# Nanobody replacements against a molybdopterin synthase sulfur carrier

The target is the sulfur carrier subunit of molybdopterin synthase from an unclassified member of the Porticoccaceae.

Target sequence: MIKLLFFGRLGDFAGDVAPQIEATEGLTPALVRESLAADYPALAAELSQPQVLVSLDQRIARWDQVISDGAELAFLPPVTGG

Starting nanobody: EVQLQASGGGLVQPGGSLRLSCAASGISFDFDFLSWYRQAPGKQREVVATIGSGGRKFYQDSVEGRFTISRDMAKNTVYLQMNSLKPEDTAVYFCNALDDSGDYRDYWGQGTQVTVSS

The predicted pose of the binder on its target:
Amino acid sequence: MIKLLFFGRLGDFAGDVAPQIEATEGLTPALVRESLAADYPALAAELSQPQVLVSLDQRIARWDQVISDGAELAFLPPVTGG
Amino acid sequence: EVQLQASGGGLVQPGGSLRLSCAASGISFDFDFLSWYRQAPGKQREVVATIGSGGRKFYQDSVEGRFTISRDMAKNTVYLQMNSLKPEDTAVYFCNALDDSGDYRDYWGQGTQVTVSS
């Protein structure tokens, strides 16, 4: 299982998204975002903003990085610039 | 008016250490996220470290174990302790404070130059 966390305003869009998901071969943060789009299109749109960060076990990660079973995947809200 | 002032940059040899500070005025550091970013010449700005509400810390993989982000609420200051510096750490470092409440606004400090040179 992979733990899902949505920080800041991203949590407002997460609604009843399951807090854990099944770890599958080759799963990446980009694929998790895509898998959410059917049932959570507003969340998927927010996660597609260019400055949204992902982390795996509190290390900032690439969107194409493979997720290990038991990892914590966190989505952090984007900076916008002042 | 919110202002962020970053300092602590300089020239250091490989393996050396620096401590960056970012002091806020006009607002308390009750932000959802406080971050350090860096930008090397000709490259895109990249995140280095972030500390969120509740004190959770997030690091770019290339600095994990070498850099530590922290904050001092009494001094309204966020820090980046940089140890074991490498030439690839050379960049202008910027602090960012993100207010994820109300109007969703973030603030950037002026940059401070870090140069790691043999």

The site on the target includes strand residues Phe7, Ser55, Glu72, Ala74 and Leu76, helical Arg9, a loop from Gln58 to Ile60, and the tail from Pro77 to Gly82. Numbering is sequential along each chain and follows no antibody scheme.

All structures and binding effects here are computed, and none of these binders has been made or tested. Each mutant of the nanobody is built from the incumbent, the best design so far, and compared with it.

## 1. G52V

Binder Gly52, in CDR2, makes no lasting contact with the target. What happens when it becomes valine?

Computed binding goes up, and this mutant becomes the incumbent. The valine rests against target Phe7, and binder Phe33 gains contact with target Gly8. A small hydrophobic side chain probably fills space that glycine leaves empty beside the ring.

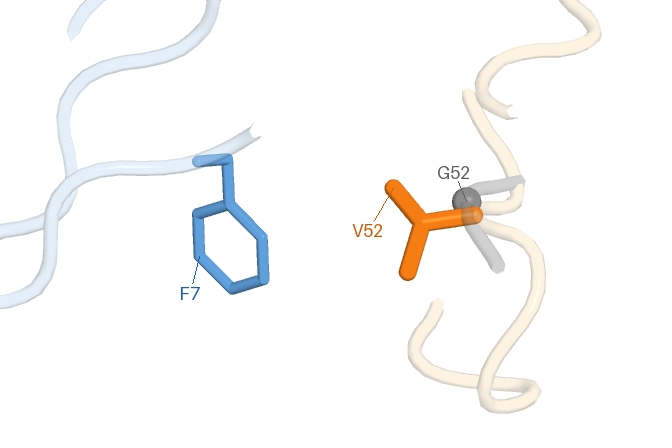
G52V beside target Phe7, with the old side chain gray, the new one orange and target residues blue. Here and below, any dashes link polar atoms that lie close in one sampled model; the text follows the consensus of the predictions, so the two can differ.

## 2. S28D

Binder Ser28, in CDR1, has no steady partner on the target. Does a negative charge here matter?

Computed binding holds level, and the incumbent stays. The aspartate finds no partner either. Binder Trp108 gains a hydrogen bond to the backbone of target Thr80, with no evident benefit.

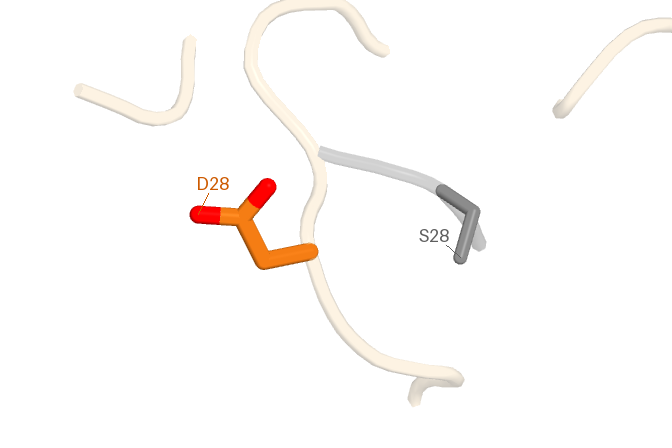
S28D, with the old binder laid onto the new pose and no target residue near enough to draw.

## 3. G102D

What does aspartate do in place of binder Gly102, a CDR3 residue without steady target contact?

The replacement is predicted to be tolerated, but is not kept. Binder Trp108 again bonds to the backbone of target Thr80. The aspartate itself stays off the target, which may explain why its charge matters little.

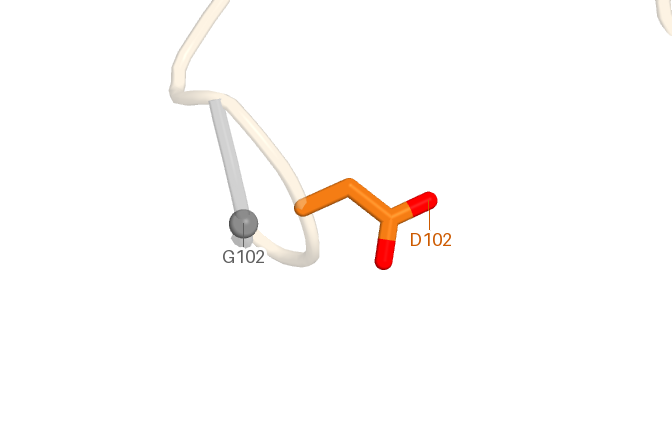
G102D, with no target residue close enough to show.

## 4. V52L and D106S

Binder Val52 touches target Phe7. In CDR3, binder Asp106 lies against target Val79 and Thr80, hydrogen bonding to the threonine's backbone and side chain. How do leucine and serine fare in their places?

Computed binding goes down. Leucine still meets target Phe7, but serine only grazes target Val79, Thr80 and Gly81. The lost hydrogen bonds are the likelier cause, although the leucine may contribute.

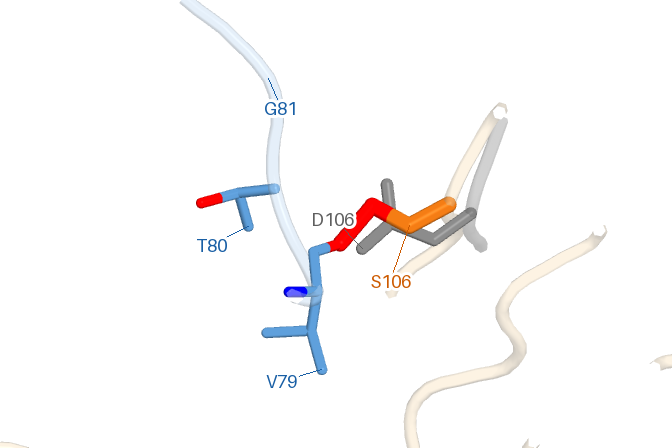
D106S with target Val79, Thr80 and Gly81.

## 5. F58S and Y104H

Binder Phe58, in CDR2, sits against target Phe7, Ser55, Gln58 and Leu76. Binder Tyr104, in CDR3, contacts target Arg9, Pro77 and Pro78, and hydrogen bonds to the backbone of the last. Can smaller polar residues stand in?

The pair is predicted to be severely damaging. No reliable bound arrangement emerges, so there are no new contacts to read. Loss of aromatic packing is a plausible cause, but the two effects cannot be separated.

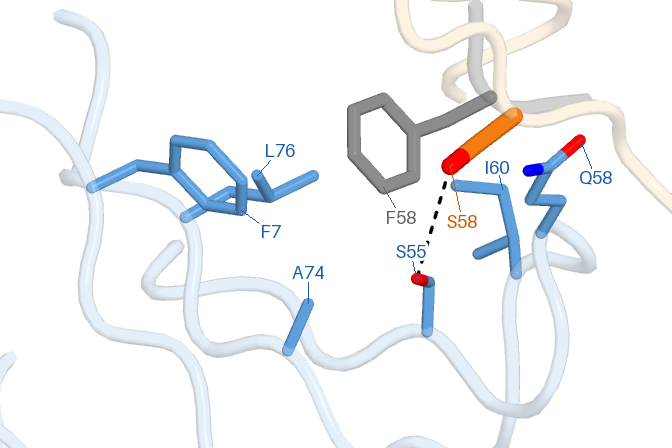
F58S with target Phe7, Ser55, Gln58, Ile60, Ala74 and Leu76.

## 6. S28D and R56T

Binder Ser28 is off the interface, whereas binder Arg56, in CDR2, touches target Phe7, hydrogen bonds to target Gln58 and forms a salt bridge with target Glu72. What follows from replacing both?

Computed binding hardly moves, and neither replacement is kept. Threonine contacts only target Gln58, to which binder Lys57 loses its backbone hydrogen bond, while binder Trp108 gains one to target Thr80. The salt bridge seems dispensable.

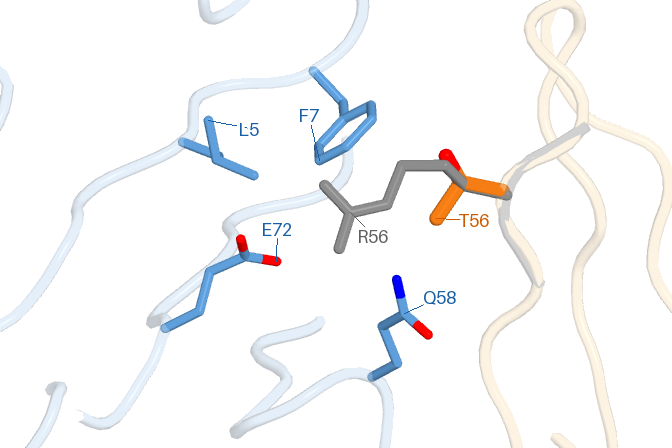
R56T with target Leu5, Phe7, Gln58 and Glu72.

## 7. D106T

Binder Asp106 touches target Val79 and hydrogen bonds to target Thr80. Can a threonine hydroxyl do the carboxylate's job?

Computed binding goes down sharply. Threonine merely brushes target Val79 and Gly81, the hydrogen bonds vanish, and binder Asp100 loses contact with target Gly8. The carboxylate probably offers a reach and acceptor geometry that a branched alcohol cannot match.

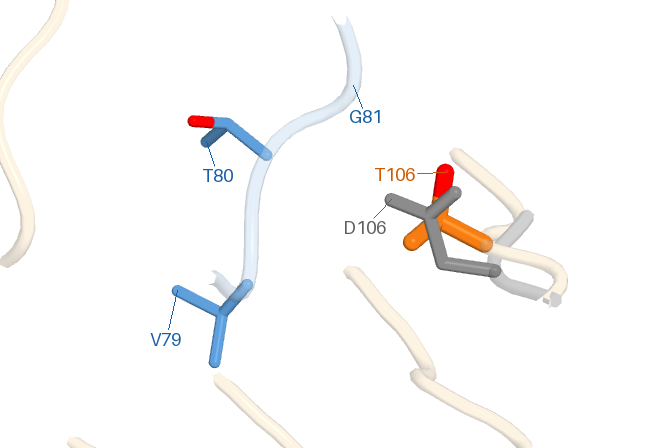
D106T with target Val79, Thr80 and Gly81.

## 8. S28D and Y59W

Binder Tyr59, in CDR2, pairs its backbone with those of target Gln58 and Ile60, while binder Ser28 has no partner. What comes of tryptophan at 59 with aspartate at 28?

The combination is predicted to be advantageous, and both replacements enter the incumbent. Tryptophan preserves the backbone bonds and also lies against target Gln58 and Arg59, although binder Arg56 leaves target Phe7. Since S28D alone is neutral, the broader ring probably supplies the gain.

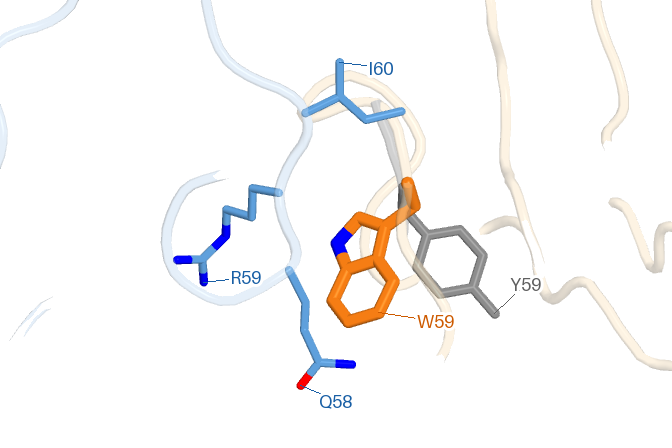
Y59W with target Gln58, Arg59 and Ile60.

## 9. Y104W

Binder Tyr104 contacts target Arg9, Pro77 and Pro78, with a hydrogen bond to the last one's backbone. How does a larger ring fare here?

Computed binding is essentially unchanged, so tyrosine stays. Tryptophan covers target Gly8, Arg9 and Pro77 without the hydrogen bond. Binder Phe33 loses its packing against target Leu76, as does binder Asp100 against target Arg9. The wider aromatic surface may offset these losses.

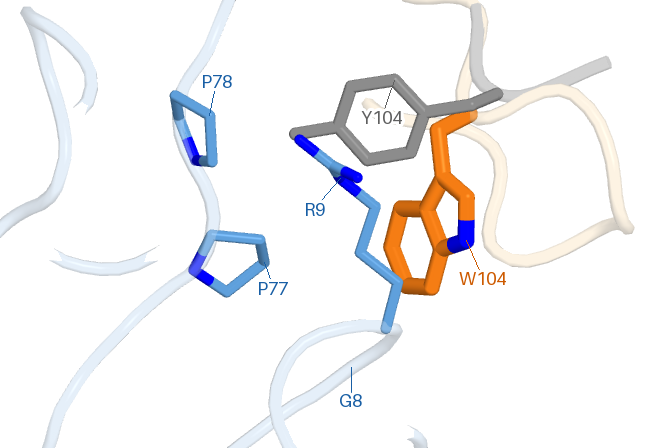
Y104W with target Gly8, Arg9, Pro77 and Pro78.

## 10. F58M

Binder Phe58 now nestles among target Phe7, Ser55, Gln58, Ala74 and Leu76. Will methionine, also hydrophobic, serve?

This replacement is predicted to be highly damaging. Methionine retains target Phe7, Gln58 and Leu76 but misses Ser55 and Ala74, and binder Arg56 returning to target Phe7 does not compensate. The patch appears to need the shape of a flat, rigid ring as well as its hydrophobicity.

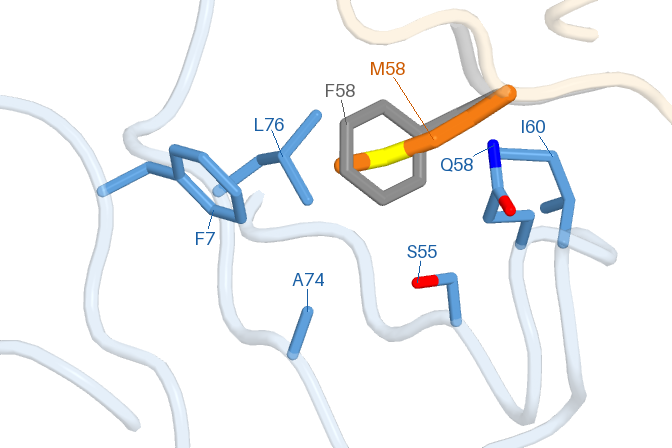
F58M with target Phe7, Ser55, Gln58, Ile60, Ala74 and Leu76.

## 11. V52G and W59Y

Binder Val52 rests on target Phe7, and binder Trp59 on target Gln58 and Arg59. What if both revert to their starting residues?

Computed binding goes down. The backbone bonds at 59 survive, but both positions lose their packing. Binder Phe33 also leaves target Gly8, and binder Phe58 leaves target Ala74. These losses apparently outweigh binder Arg56 regaining target Phe7 and its hydrogen bond to target Gln58.

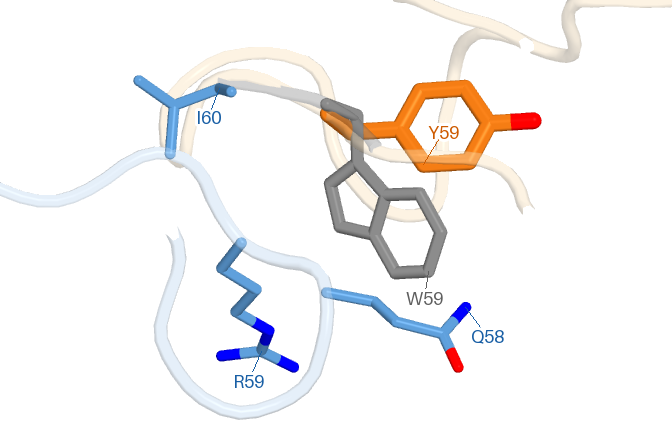
W59Y with target Gln58, Arg59 and Ile60.

## 12. Y104P and D106N

Binder Tyr104 and Asp106 hydrogen bond to the target's tail, at Pro78 and Thr80 respectively. What do proline and asparagine do there?

Together they are predicted to be damaging. Proline touches only target Arg9. Asparagine still bonds to target Thr80, but loses that residue's backbone and target Val79, while binder Trp108 picks up target Gly81. A looser hold on the tail is the likely cause, and either replacement could contribute.

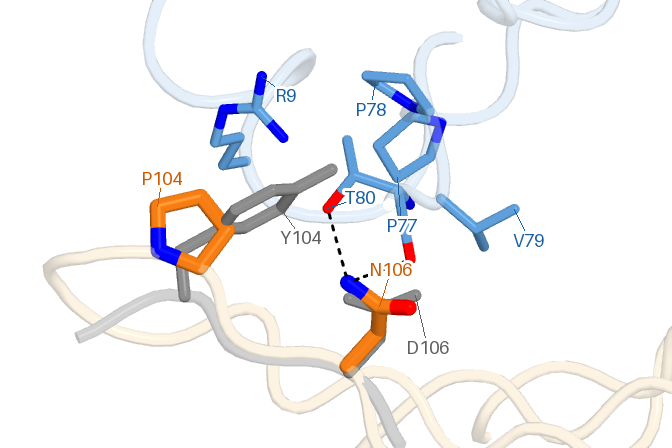
D106N and Y104P with target Arg9 and Pro77 through Thr80.

## 13. R56T

Binder Arg56 touches target Gln58 and pairs its charge with target Glu72. What does threonine do as a lone replacement?

It is predicted to be tolerated, and the incumbent keeps its arginine. Threonine only skims target Gln58 and forms no salt bridge. As in mutant 6, the ion pair seems worth little, perhaps because water competes for both charges.

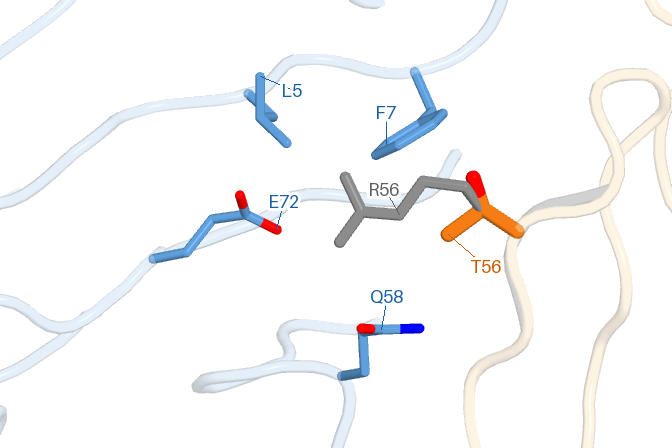
R56T with target Leu5, Phe7, Gln58 and Glu72.

## 14. R56K and F58D

Binder Arg56 pairs with target Glu72, and binder Phe58 covers the patch around target Phe7 and Leu76. What results from lysine and aspartate in their places?

Computed binding goes down steeply, and the mutant cannot be placed on the target with confidence. Because binder position 56 accepts threonine while 58 does not accept even methionine, suspicion falls on the aspartate, which would bring a charge to a largely nonpolar surface.

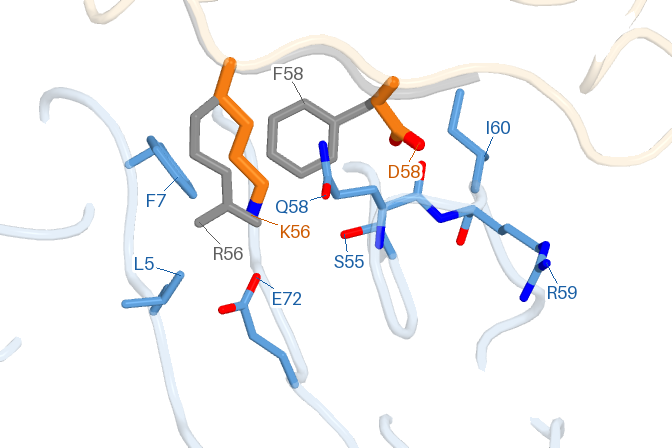
F58D and R56K laid onto the earlier design's pose, with target residues including Phe7, Ser55, Gln58 and Glu72.

## 15. N96Q and Y104G

In CDR3, binder Asn96 touches target Val79, and binder Tyr104 spans target Arg9, Pro77 and Pro78. What if the first side chain is lengthened and the second removed?

The mutant's computed binding goes down. Glutamine has only glancing contact with target Val79, and glycine with target Thr80, though binder Trp108 gains target Gly81. The missing ring, a more flexible loop or a poorer fit at 96 could each be responsible.

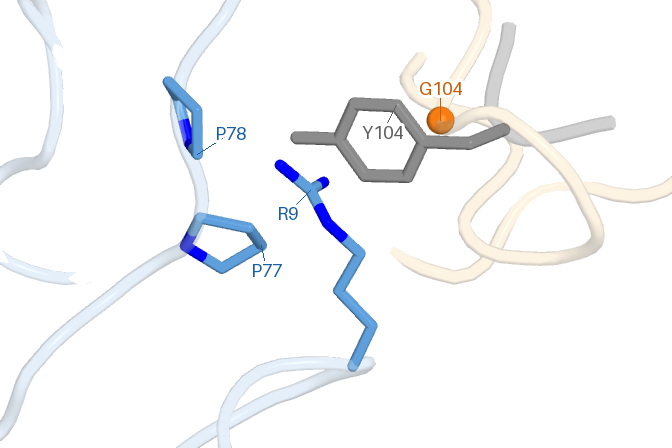
Y104G with target Arg9, Pro77 and Pro78.

## 16. N96L and L98I

Binder Asn96 meets target Val79, and binder Leu98, also in CDR3, meets target Pro77. How do leucine and isoleucine suit this nonpolar stretch?

These replacements are predicted to be damaging. Leucine keeps target Val79, but isoleucine leaves target Pro77 and scarcely reaches Pro78 and Val79. Binder Phe33 loses target Leu76, and binder Asp106 loses target Val79. Altered side-chain shapes may disturb the neighbors' fit, though neither replacement is tried alone.

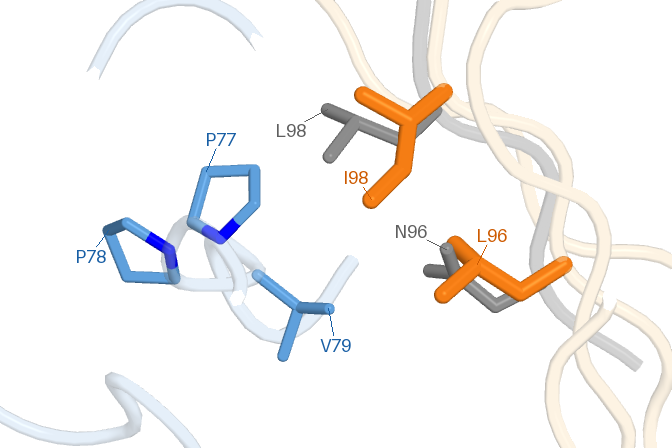
L98I and N96L with target Pro77, Pro78 and Val79.

## 17. W59S and Y104S

Binder Trp59 lies along target Gln58 and Arg59, and binder Tyr104 along target Arg9, Pro77 and Pro78. What happens with serine at both positions?

Computed binding goes down. Binder Ser59 keeps only the backbone bonds, and binder Ser104 hardly reaches target Arg9, while binder Asp100 gains target Pro77. Serine is probably too small to supply the rings' packing, although each position's share is unknown.

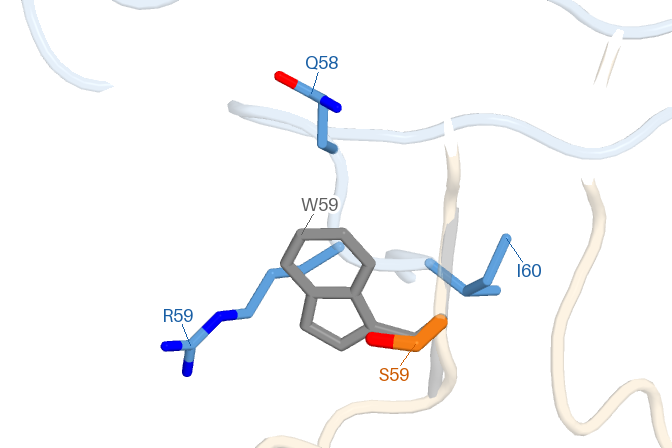
W59S with target Gln58, Arg59 and Ile60.

## 18. W59Y and G102P

Binder Trp59 rests against target Gln58 and Arg59, whereas binder Gly102 has no steady partner. How does a mutant with tyrosine and proline compare?

The change is predicted to be damaging. Tyrosine retains the backbone pairing without the packing, and proline stays off the target. This fits a preference for tryptophan at 59, but proline may also strain CDR3.

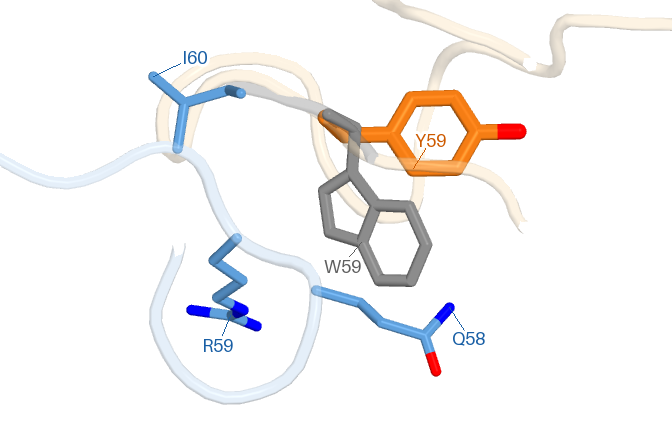
W59Y with target Gln58, Arg59 and Ile60.

## 19. D32V

Binder Asp32, in CDR1, makes no lasting target contact. Does exchanging its charge for a hydrophobic valine matter?

Computed binding goes up, and the mutant becomes the incumbent. Valine makes no steady contact either. Elsewhere, binder Arg45 bonds to the backbone of target Thr80 and touches target Gly81. Binder Phe33 loses target Leu76, and binder Asp100 loses target Gly8 and its hydrogen bond to target Arg9. These contacts do not clearly explain the gain, which may be indirect.

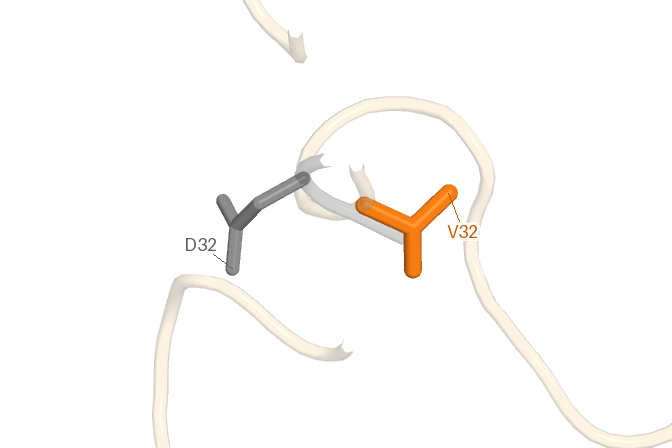
D32V, with no target residue near enough to draw.

## What this target wants from a binder

The best design is mutant 19, which carries S28D, D32V, G52V and Y59W. Its computed binding is far above that of the start, and its interface is predicted with confidence.

Final sequence: EVQLQASGGGLVQPGGSLRLSCAASGIDFDFVFLSWYRQAPGKQREVVATIVSGGRKFWQDSVEGRFTISRDMAKNTVYLQMNSLKPEDTAVYFCNALDDSGDYRDYWGQGTQVTVSS

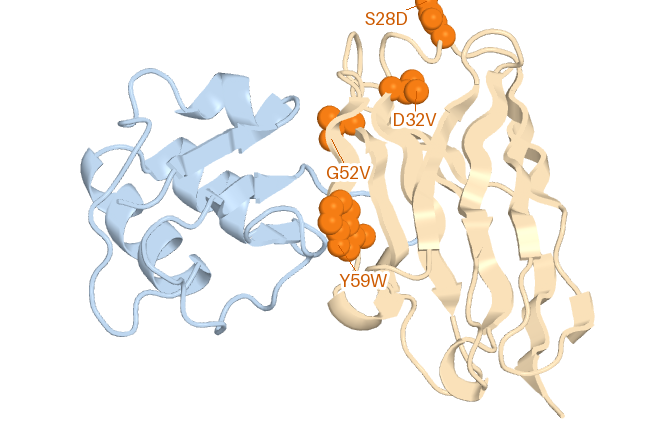
The final complex, with the target pale blue, the binder pale orange and side chains that differ from the start as orange spheres.

On the target's strands, the predictions favor phenylalanine at binder position 58, covering the patch around target Phe7, Ala74 and Leu76, with a small hydrophobic residue such as valine at 52. Along the target loop from Gln58 to Ile60, they favor backbone pairing supported by tryptophan at binder position 59.

At the target's tail, they favor aspartate at binder position 106, hydrogen bonded to target Thr80. A large aromatic residue, tyrosine or tryptophan, suits binder position 104 beside target Arg9, and binder Asn96 and Leu98 seem worth keeping, although the losses at these three positions all come from paired replacements.

Binder positions 28 and 56 show some latitude, and valine is favored over aspartate at 32 for reasons that remain unclear. The predictions argue most strongly against putting a flexible, small or charged residue at binder position 58, and against giving up the carboxylate at 106.